This document concerns a bacterial recombinase family protein and a small designed protein meant to bind it.

Target sequence: AMKDIGYIRVSTEEQATQGVSLDAQKAKLEAYAGLYDIELVDIVIDAGQSAKSIERPGLQKALGMLDSGEVEAMVIVKLDRLTRSVKDLDWLLENFFADKFSLMS
Starting binder sequence: SEIERIKEEFKQGKSPYETYKKVLRAMLKLENKDIPDDSPEMKSLYKLRGEVNRKIILLNGGTPEEAKRALEQANGNMPIKLRKLRQ

Structure prediction before any mutation:
């Protein structure tokens, strides 16, 4: 089975009003992993954290695991759990999820 | 449309890594506009994401089984898998 890291983020507002949203994200990631025989090494959670900065402790832990090779992929329920900024998405893709030596320009 | 342009670039053999980024960028833009996951636009992007991921895995020495799994995993309202590309 492929080793992946799950990542969950909820804002302070989502946490206070929708505690189920944290559990719902976890359940969806676990169901996905079971369906496709994926080993989720861990599910890392940034509770009460906005999407405005990538310096969130859970995200940094997950990125570190990708960088070290401990896991091959990150699994999230939607892109806005990671960021709402197209610019920050591009940065993450360039630095953690993209081949920097493409010859097909 | 943006989606159709991305599809055409992929068919023309443009870099699948650049196509992958464009697909994810397009998906985030629609998420930010609260476009439903089951909308035609999102479904097209999910399908394209799967096809691009399949090609990337094959180019990186992955097996046909791994590539088929990546295609299936990208389908529909399923969680998004962001994989470290081994280049």
């Amino acid at each position: 089975a492929m080793k992946d890291i799950g990542y969950i983020r909820v804002s302070t507002e989502e946490q206070a009003t929708q505690g189920v949203s944290l559990d719902a994200q976890k359940a969806k990631l676990e169901a996905y992993a079971g369906l496709y025989d994926i080993e989720l090494v861990d599910i890392v959670i940034d509770a009460g954290q906005s999407a405005k900065s990538i310096e969130r402790p859970g995200l940094q832990k997950a990125l570190g695991m990708l960088d070290s090779g401990e896991v091959e992929a990150m699994v999230i329920v939607k892109l806005d759990r990671l960021t709402r900024s197209v610019k920050d998405l591009d940065w993450l893709l360039e630095n953690f999820f993209a081949d920097k030596f493409s010859l097909m320009s | 449309s943006e989606i159709e342009r991305i599809k055409e670039e992929f068919k023309q053999g443009k870099s699948p890594y650049e196509t992958y980024k464009k697909v994810l960028r397009a998906m985030l833009k629609l998420e930010n506009k609260d476009i439903p996951d089951d909308s035609p636009e999102m479904k097209s992007l999910y399908k394209l994401r799967g096809e691009v991921n399949r090609k990337i895995i094959l180019l990186n020495g992955g097996t046909p089984e791994e590539a088929k799994r990546a295609l299936e995993q990208a389908n529909g309202n399923m969680p998004i898998k962001l994989r470290k590309l081994r280049q």

Every structure and every binding outcome described here is a computer prediction; none has been measured.

## Trial 1: Pro16→Trp/Ile80→Ala

The entry for Pro16→Trp/Ile80→Ala lists its predicted effect on binding as null, so the best design so far stays as it was. On the binder's second helix, Pro16 has no steady target contact, while Trp16 reaches target Leu103. On the binder's strand, Ile80 lies against target Lys78 and Leu79 and pairs backbone to backbone with target Ile76. Ala80 keeps that pairing and touches Ile76 and Leu79. The retained pairing may cushion the loss of side-chain bulk, though the two swaps are not separated.

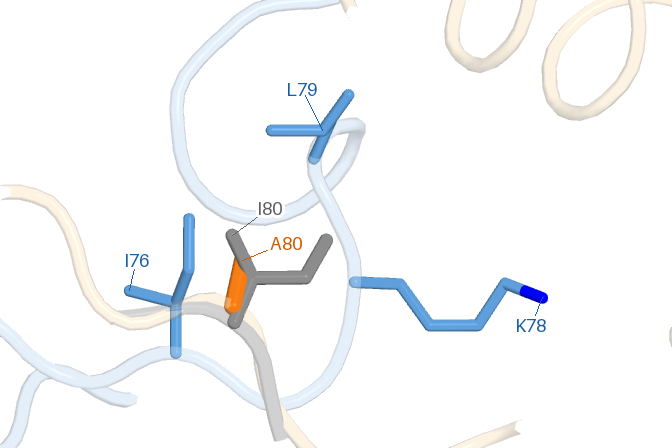
Ile80→Ala, with the old side chain in gray, the new one in orange and target residues Ile76, Lys78 and Leu79 in blue. Dashes in these pictures mark polar contacts in a single prediction; only those that persist from model to model count as bonds in the text.

## Trial 2: Glu72→Val/Leu85→Ala

Now, when it comes to Glu72→Val/Leu85→Ala, predicted binding to the target stays where it was, and neither swap is carried forward. Glu72, on the binder's last helix, only grazes target Tyr36, and Val72 has no steady contact. In the loop near the binder's C-terminus, Leu85 rests against target Ala98. Ala85 gives that up but gains a backbone pairing with target Phe96, which may offset the smaller side chain.

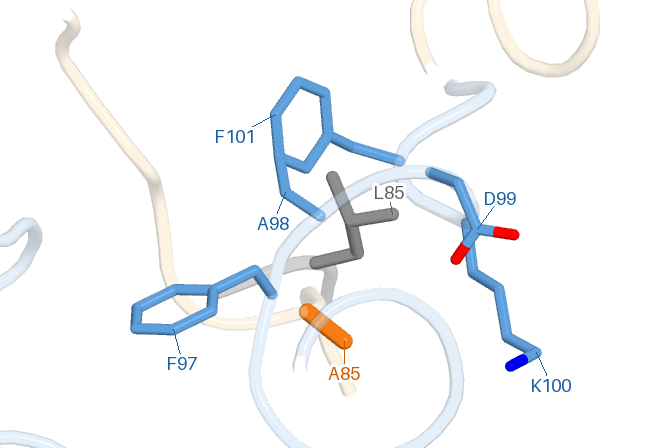
Leu85→Ala beside target residues Phe97, Ala98, Asp99, Lys100 and Phe101.

## Trial 3: Pro79→Gly

Pro79→Gly in the binder is expected to raise affinity for the target, and it joins the best design so far. Pro79 sits in the loop leading into the binder's strand, against target Lys28, Leu29 and Tyr32. Gly79 makes only light contact with Tyr32, Ile76 and Val77. Its neighbors do more: Met78 reaches target Ala31, Ile80 meets Ile76, and Lys81 meets Val75. A likely reading is that the small residue lets the adjoining side chains settle closer. As the only swap, it accounts for the whole predicted gain.

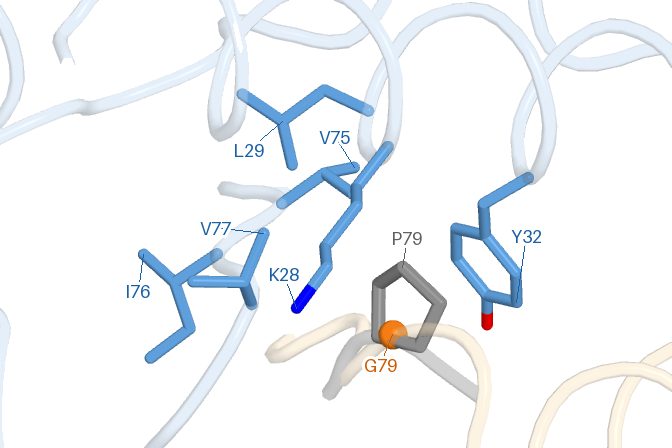
Pro79→Gly among target residues Lys28, Leu29, Tyr32, Val75, Ile76 and Val77.

## Trial 4: Gln73→Trp/Gly76→Ser

Model output for Gln73→Trp/Gly76→Ser: impaired predicted binding to the target. The best design so far is kept. Gln73, on the last helix, touches target Tyr36 and Ile38, and its backbone hydrogen-bonds to target Tyr32. Trp73 contacts both tyrosines but loses Ile38. Residue 76, in the loop after the helix, stays at the edge of Tyr36 either way. Binder Arg69 also loses its hydrogen bond to the backbone of Tyr36. Tryptophan's bulk may disturb this polar edge, but the pair was tested only together.

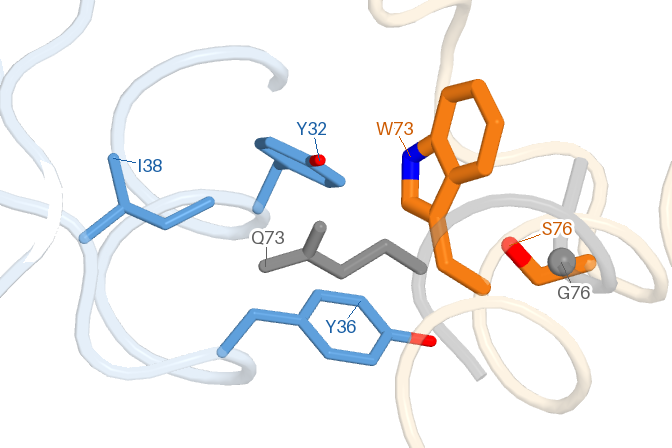
Gln73→Trp/Gly76→Ser near target residues Tyr32, Tyr36 and Ile38.

## Trial 5: Arg69→Lys/Arg83→Pro

Against the best design so far, the Arg69→Lys/Arg83→Pro variant wins on predicted affinity, and both swaps are carried forward. Arg69, on the last helix, hydrogen-bonds to the backbone of target Tyr36 and Asp37; Lys69 merely brushes them. On the strand, residue 83 stays at the margin of target Glu72, Ala73 and Phe97 before and after. The one gain is binder Lys84 against target Phe97. These contacts do not explain the improvement, nor show which swap brings it.

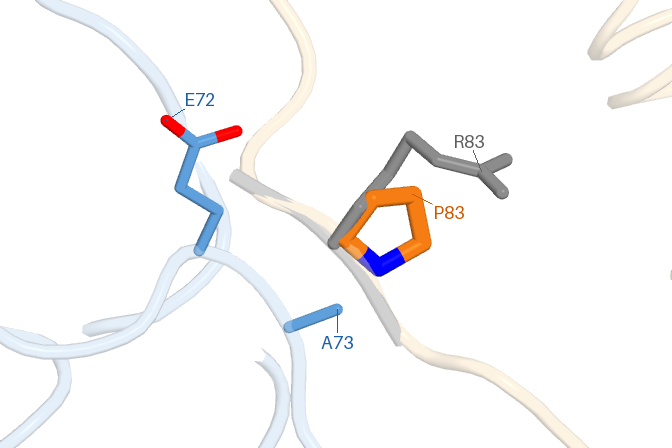
Arg83→Pro beside target residues Glu72 and Ala73.

## Trial 6: Pro83→Arg/Leu85→Phe

Pro83→Arg/Leu85→Phe appears to improve predicted binding to the target, and the pair joins the best design so far. Position 83 thus returns to its starting residue, with the same marginal contacts. Phe85 keeps Leu85's backbone pairings with target Phe97 and Asp99. Elsewhere, Gln73 gains a hydrogen bond to the backbone of target Tyr36 and Met78 meets that tyrosine, while Lys81 loses Tyr32 and Lys84 loses a backbone pairing with target Glu72. The direct contacts leave the gain unexplained, and credit cannot be divided.

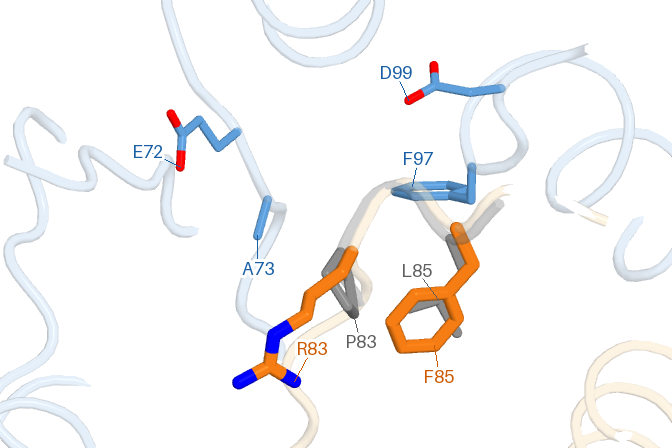
Pro83→Arg/Leu85→Phe near target residues Glu72, Ala73, Phe97 and Asp99.

## Trial 7: Phe85→Tyr/Arg86→Leu

The entry for Phe85→Tyr/Arg86→Leu lists its predicted effect on binding as strongly unfavorable, so both swaps are dropped. Tyr85 keeps the backbone pairing with target Asp99 and leans on that residue, but loses the pairing with Phe97. Next to it in the loop, Arg86 lies against Asp99, where Leu86 makes only slight contact. Losing a positive charge beside an acidic residue plausibly contributes, though Tyr85 may share the blame.

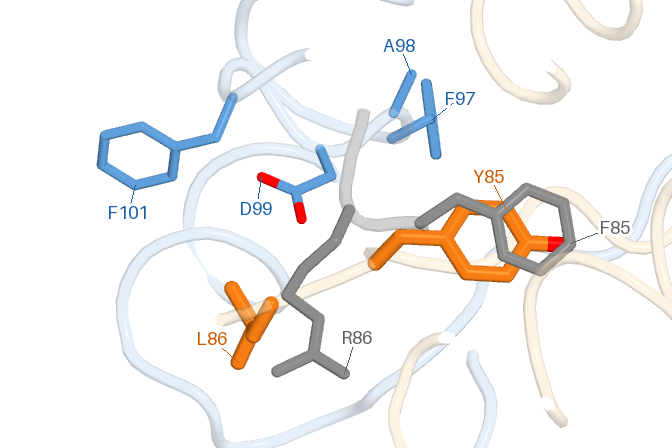
Phe85→Tyr/Arg86→Leu beside target residues Phe97, Ala98, Asp99 and Phe101.

## Trial 8: Gly79→Arg

Now, when it comes to Gly79→Arg, predicted binding to the target gets much worse, and glycine stays. Arg79 gains contact with target Tyr32, so the swap adds a local interaction. At the same time, binder Asp37 loses its salt bridge with target Lys28, Glu72 leaves Tyr36, and Gln73 loses its hydrogen bond to the Tyr36 backbone. The likely problem is size: a long side chain where glycine had none.

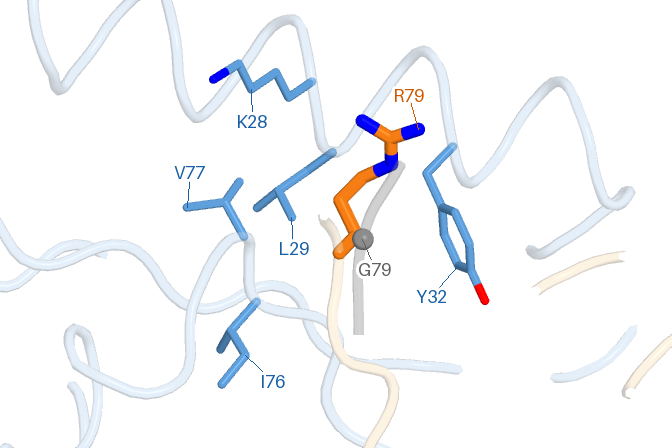
Gly79→Arg among target residues Lys28, Leu29, Tyr32, Ile76 and Val77.

## Trial 9: Glu31→Asp/Arg83→Lys

Glu31→Asp/Arg83→Lys in the binder is expected to lower affinity for the target considerably, so neither swap is kept. Glu31, on the second helix, hydrogen-bonds to the backbone of target Leu79 and Asp80 and lies along Lys78 and Leu79. Asp31 forms a salt bridge with Lys78 but keeps only the Leu79 hydrogen bond. Lys83 has the same marginal contacts as Arg83. Aspartate's shorter side chain may reach less well, though this pair does not isolate it.

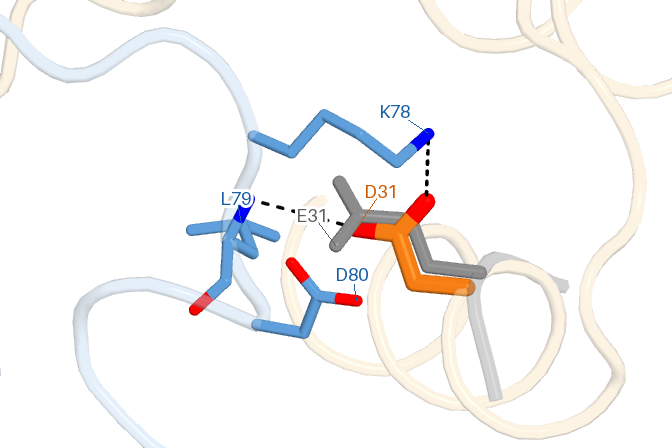
Glu31→Asp near target residues Lys78, Leu79 and Asp80.

## Trial 10: Gly79→Lys

Model output for Gly79→Lys: strongly impaired predicted binding to the target. Glycine is retained. Lys79 makes only faint contact with target Ile76 and Val77. Binder Lys84 gains a salt bridge with target Asp67, but the same three contacts made by Asp37, Glu72 and Gln73 disappear as with arginine. Again, side-chain size at this position is the simplest inference.

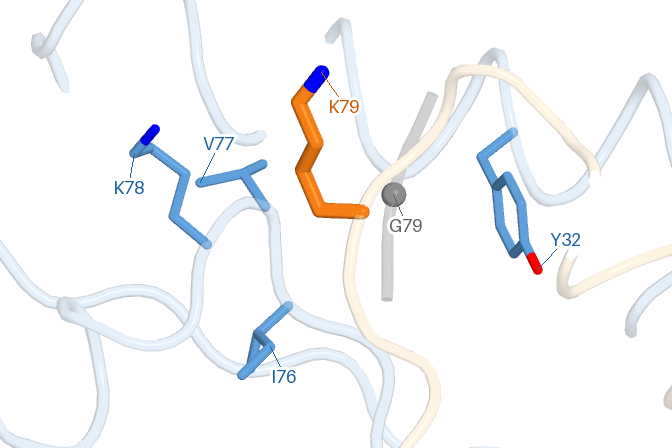
Gly79→Lys beside target residues Tyr32, Ile76, Val77 and Lys78.

## Trial 11: Met78→Asn/Lys81→Arg

Against the best design so far, the Met78→Asn/Lys81→Arg variant ties on predicted affinity, and the design is left unchanged. Met78, in the loop before the strand, covers target Ala31, Tyr32, Leu35 and Tyr36. Asn78 keeps Tyr32 and hydrogen-bonds to Tyr36. On the strand, Lys81 has a salt bridge with target Asp4; Arg81 keeps it and adds one with target Glu72. The extra charge pairing may offset the lost greasy contact. The three contacts lost in Trial 10 vanish here too, so their absence alone need not be costly.

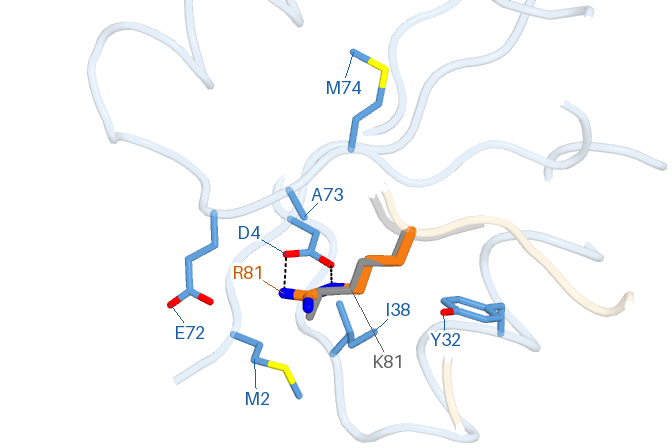
Lys81→Arg among target residues Met2, Asp4, Tyr32, Ile38, Glu72, Ala73 and Met74.

## Trial 12: Leu24→Pro/Leu82→Met

Leu24→Pro/Leu82→Met appears to impair predicted binding to the target, so neither swap is carried forward. Leu24, on the second helix, rests on target Leu79 and Leu93; Pro24 keeps only Leu93. On the strand, Met82 preserves the backbone pairing with target Met74 and touches more neighbors than the binder's Leu82 did. Proline generally fits poorly within a helix, which makes it the likelier cause, but the pair leaves this unproven.

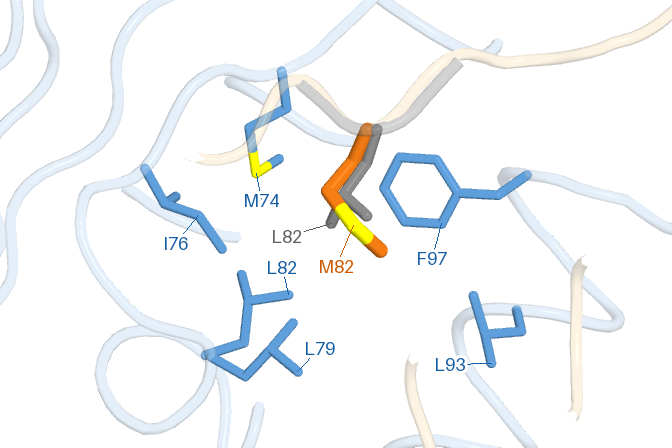
Leu82→Met in the binder, near target residues Met74, Ile76, Leu79, Leu82, Leu93 and Phe97.

## Trial 13: Leu28→Val/Ile80→Glu

The entry for Leu28→Val/Ile80→Glu lists its predicted effect on binding as strongly unfavorable, and the best design so far stands. Leu28, on the second helix, contacts target Leu79, Asp80, Thr83, Arg84, Val86 and Leu89; the smaller Val28 keeps only Leu79, Arg84 and Val86. Glu80 retains the backbone pairing with Ile76 but puts a charge beside greasy Ile76 and Leu79. Either change could plausibly hurt, and they are not separated.

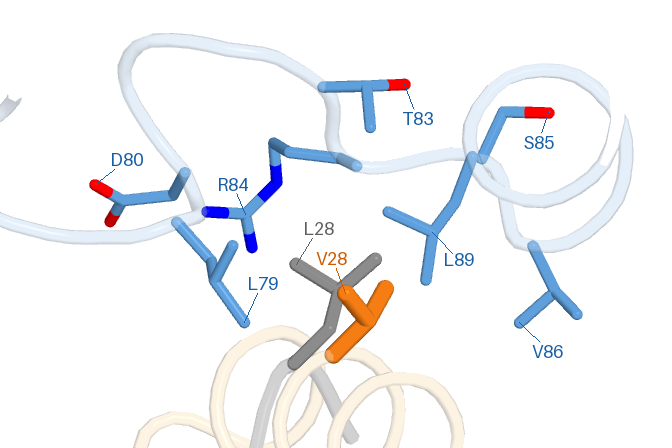
Leu28→Val among target residues Leu79, Asp80, Thr83, Arg84, Ser85, Val86 and Leu89.

## Trial 14: Glu31→Phe/Gln87→Gly

Now, when it comes to Glu31→Phe/Gln87→Gly, predicted binding to the target gets much worse, and both swaps are set aside. Phe31 still touches target Lys78, Leu79 and Asp80 but cannot replace glutamate's side-chain hydrogen bonds to the backbone there. In the C-terminal loop, Gln87 rests on target Ala98, and Gly87 loses that contact. The modelled binding pose also shifts, which blurs the cause. Lost polarity at position 31 is one plausible factor.

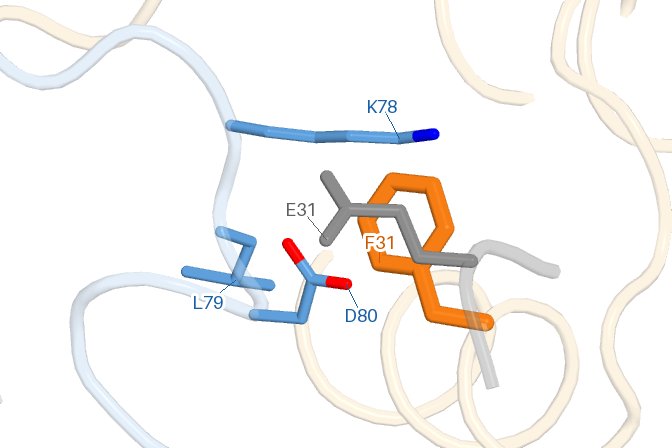
Glu31→Phe beside target residues Lys78, Leu79 and Asp80.

## Trial 15: Glu72→Arg/Arg83→Tyr

Glu72→Arg/Arg83→Tyr in the binder is expected to lower affinity for the target, so the best design so far remains. Arg72 still lies against target Tyr36, and Tyr83 remains at the margin of target Glu72, Ala73 and Phe97. Losses appear elsewhere: Asp37 from Lys28, Met78 from Tyr36, and Lys84 from Phe97. The direct contacts barely change and do not explain the result.

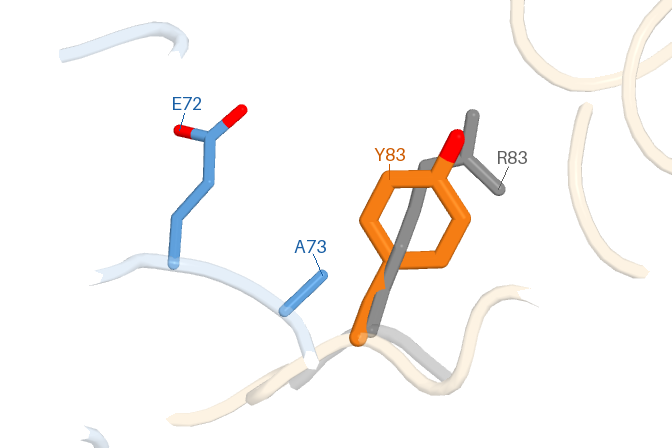
Arg83→Tyr near target residues Glu72 and Ala73.

## Trial 16: Glu72→Asn/Gly79→Leu

Model output for Glu72→Asn/Gly79→Leu: strongly impaired predicted binding to the target. Neither swap is adopted. Asn72 has a weaker hold on target Tyr36 than Glu72. Leu79 gains contact with Tyr32 and Val77, while Tyr17, Met27 and Asp37 of the binder each lose a target contact. A bulky residue at position 79 is a plausible culprit, in line with the arginine and lysine trials, but Asn72 may contribute.

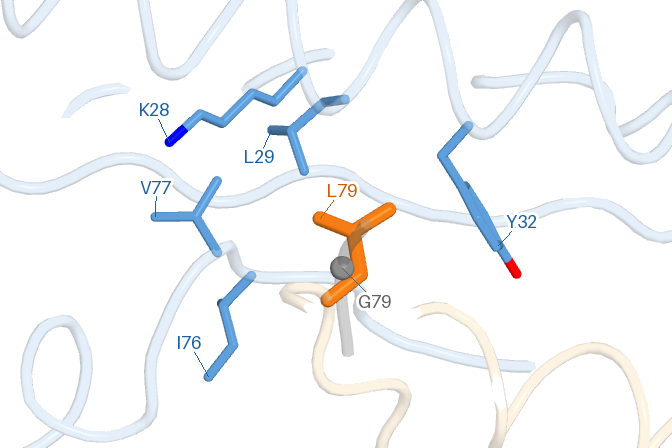
Gly79→Leu among target residues Lys28, Leu29, Tyr32, Ile76 and Val77.

## The final design

The overall best is the design from Trial 6. It differs from the start by Arg69→Lys, Pro79→Gly and Leu85→Phe, and is predicted to bind far better.

Final binder sequence: SEIERIKEEFKQGKSPYETYKKVLRAMLKLENKDIPDDSPEMKSLYKLRGEVNRKIILLNGGTPEEAKKALEQANGNMGIKLRKFRQ

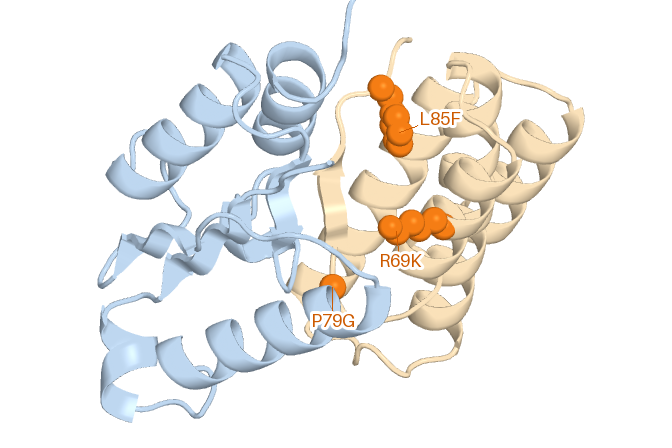
The whole final complex, with the target in pale blue, the binder in pale orange and the side chains that differ from the start as orange spheres.

## What this target wants from a binder

The predictions favor a greasy helix face, with Leu24 and Leu28 against target Leu79, Val86, Leu89 and Leu93. Swaps at both positions accompany losses, though always with a partner. Beside them, Glu31 suits the exposed backbone at target Leu79 and Asp80; both replacements tried there come with large predicted losses, again in pairs.

The clearest lesson is at position 79, where glycine is favored. It beats proline, and arginine and lysine are each much worse as single swaps; leucine fares badly in a pair. Added contact with Tyr32 does not rescue a larger side chain.

Along the strand, backbone pairing with target Ile76 and Met74 anchors the model. Position 80 seems to tolerate alanine, while glutamate is best avoided, with the doubt that Leu28 changed too. A positive charge at position 81 suits target Asp4, whether lysine or arginine.

In the C-terminal loop, phenylalanine at 85 and arginine at 86, near target Asp99, belong to the favored combination, but neither is proven alone. Position 83 gives no clear rule. More contacts do not reliably mean better predicted binding, and swaps tested together teach less than swaps tested singly.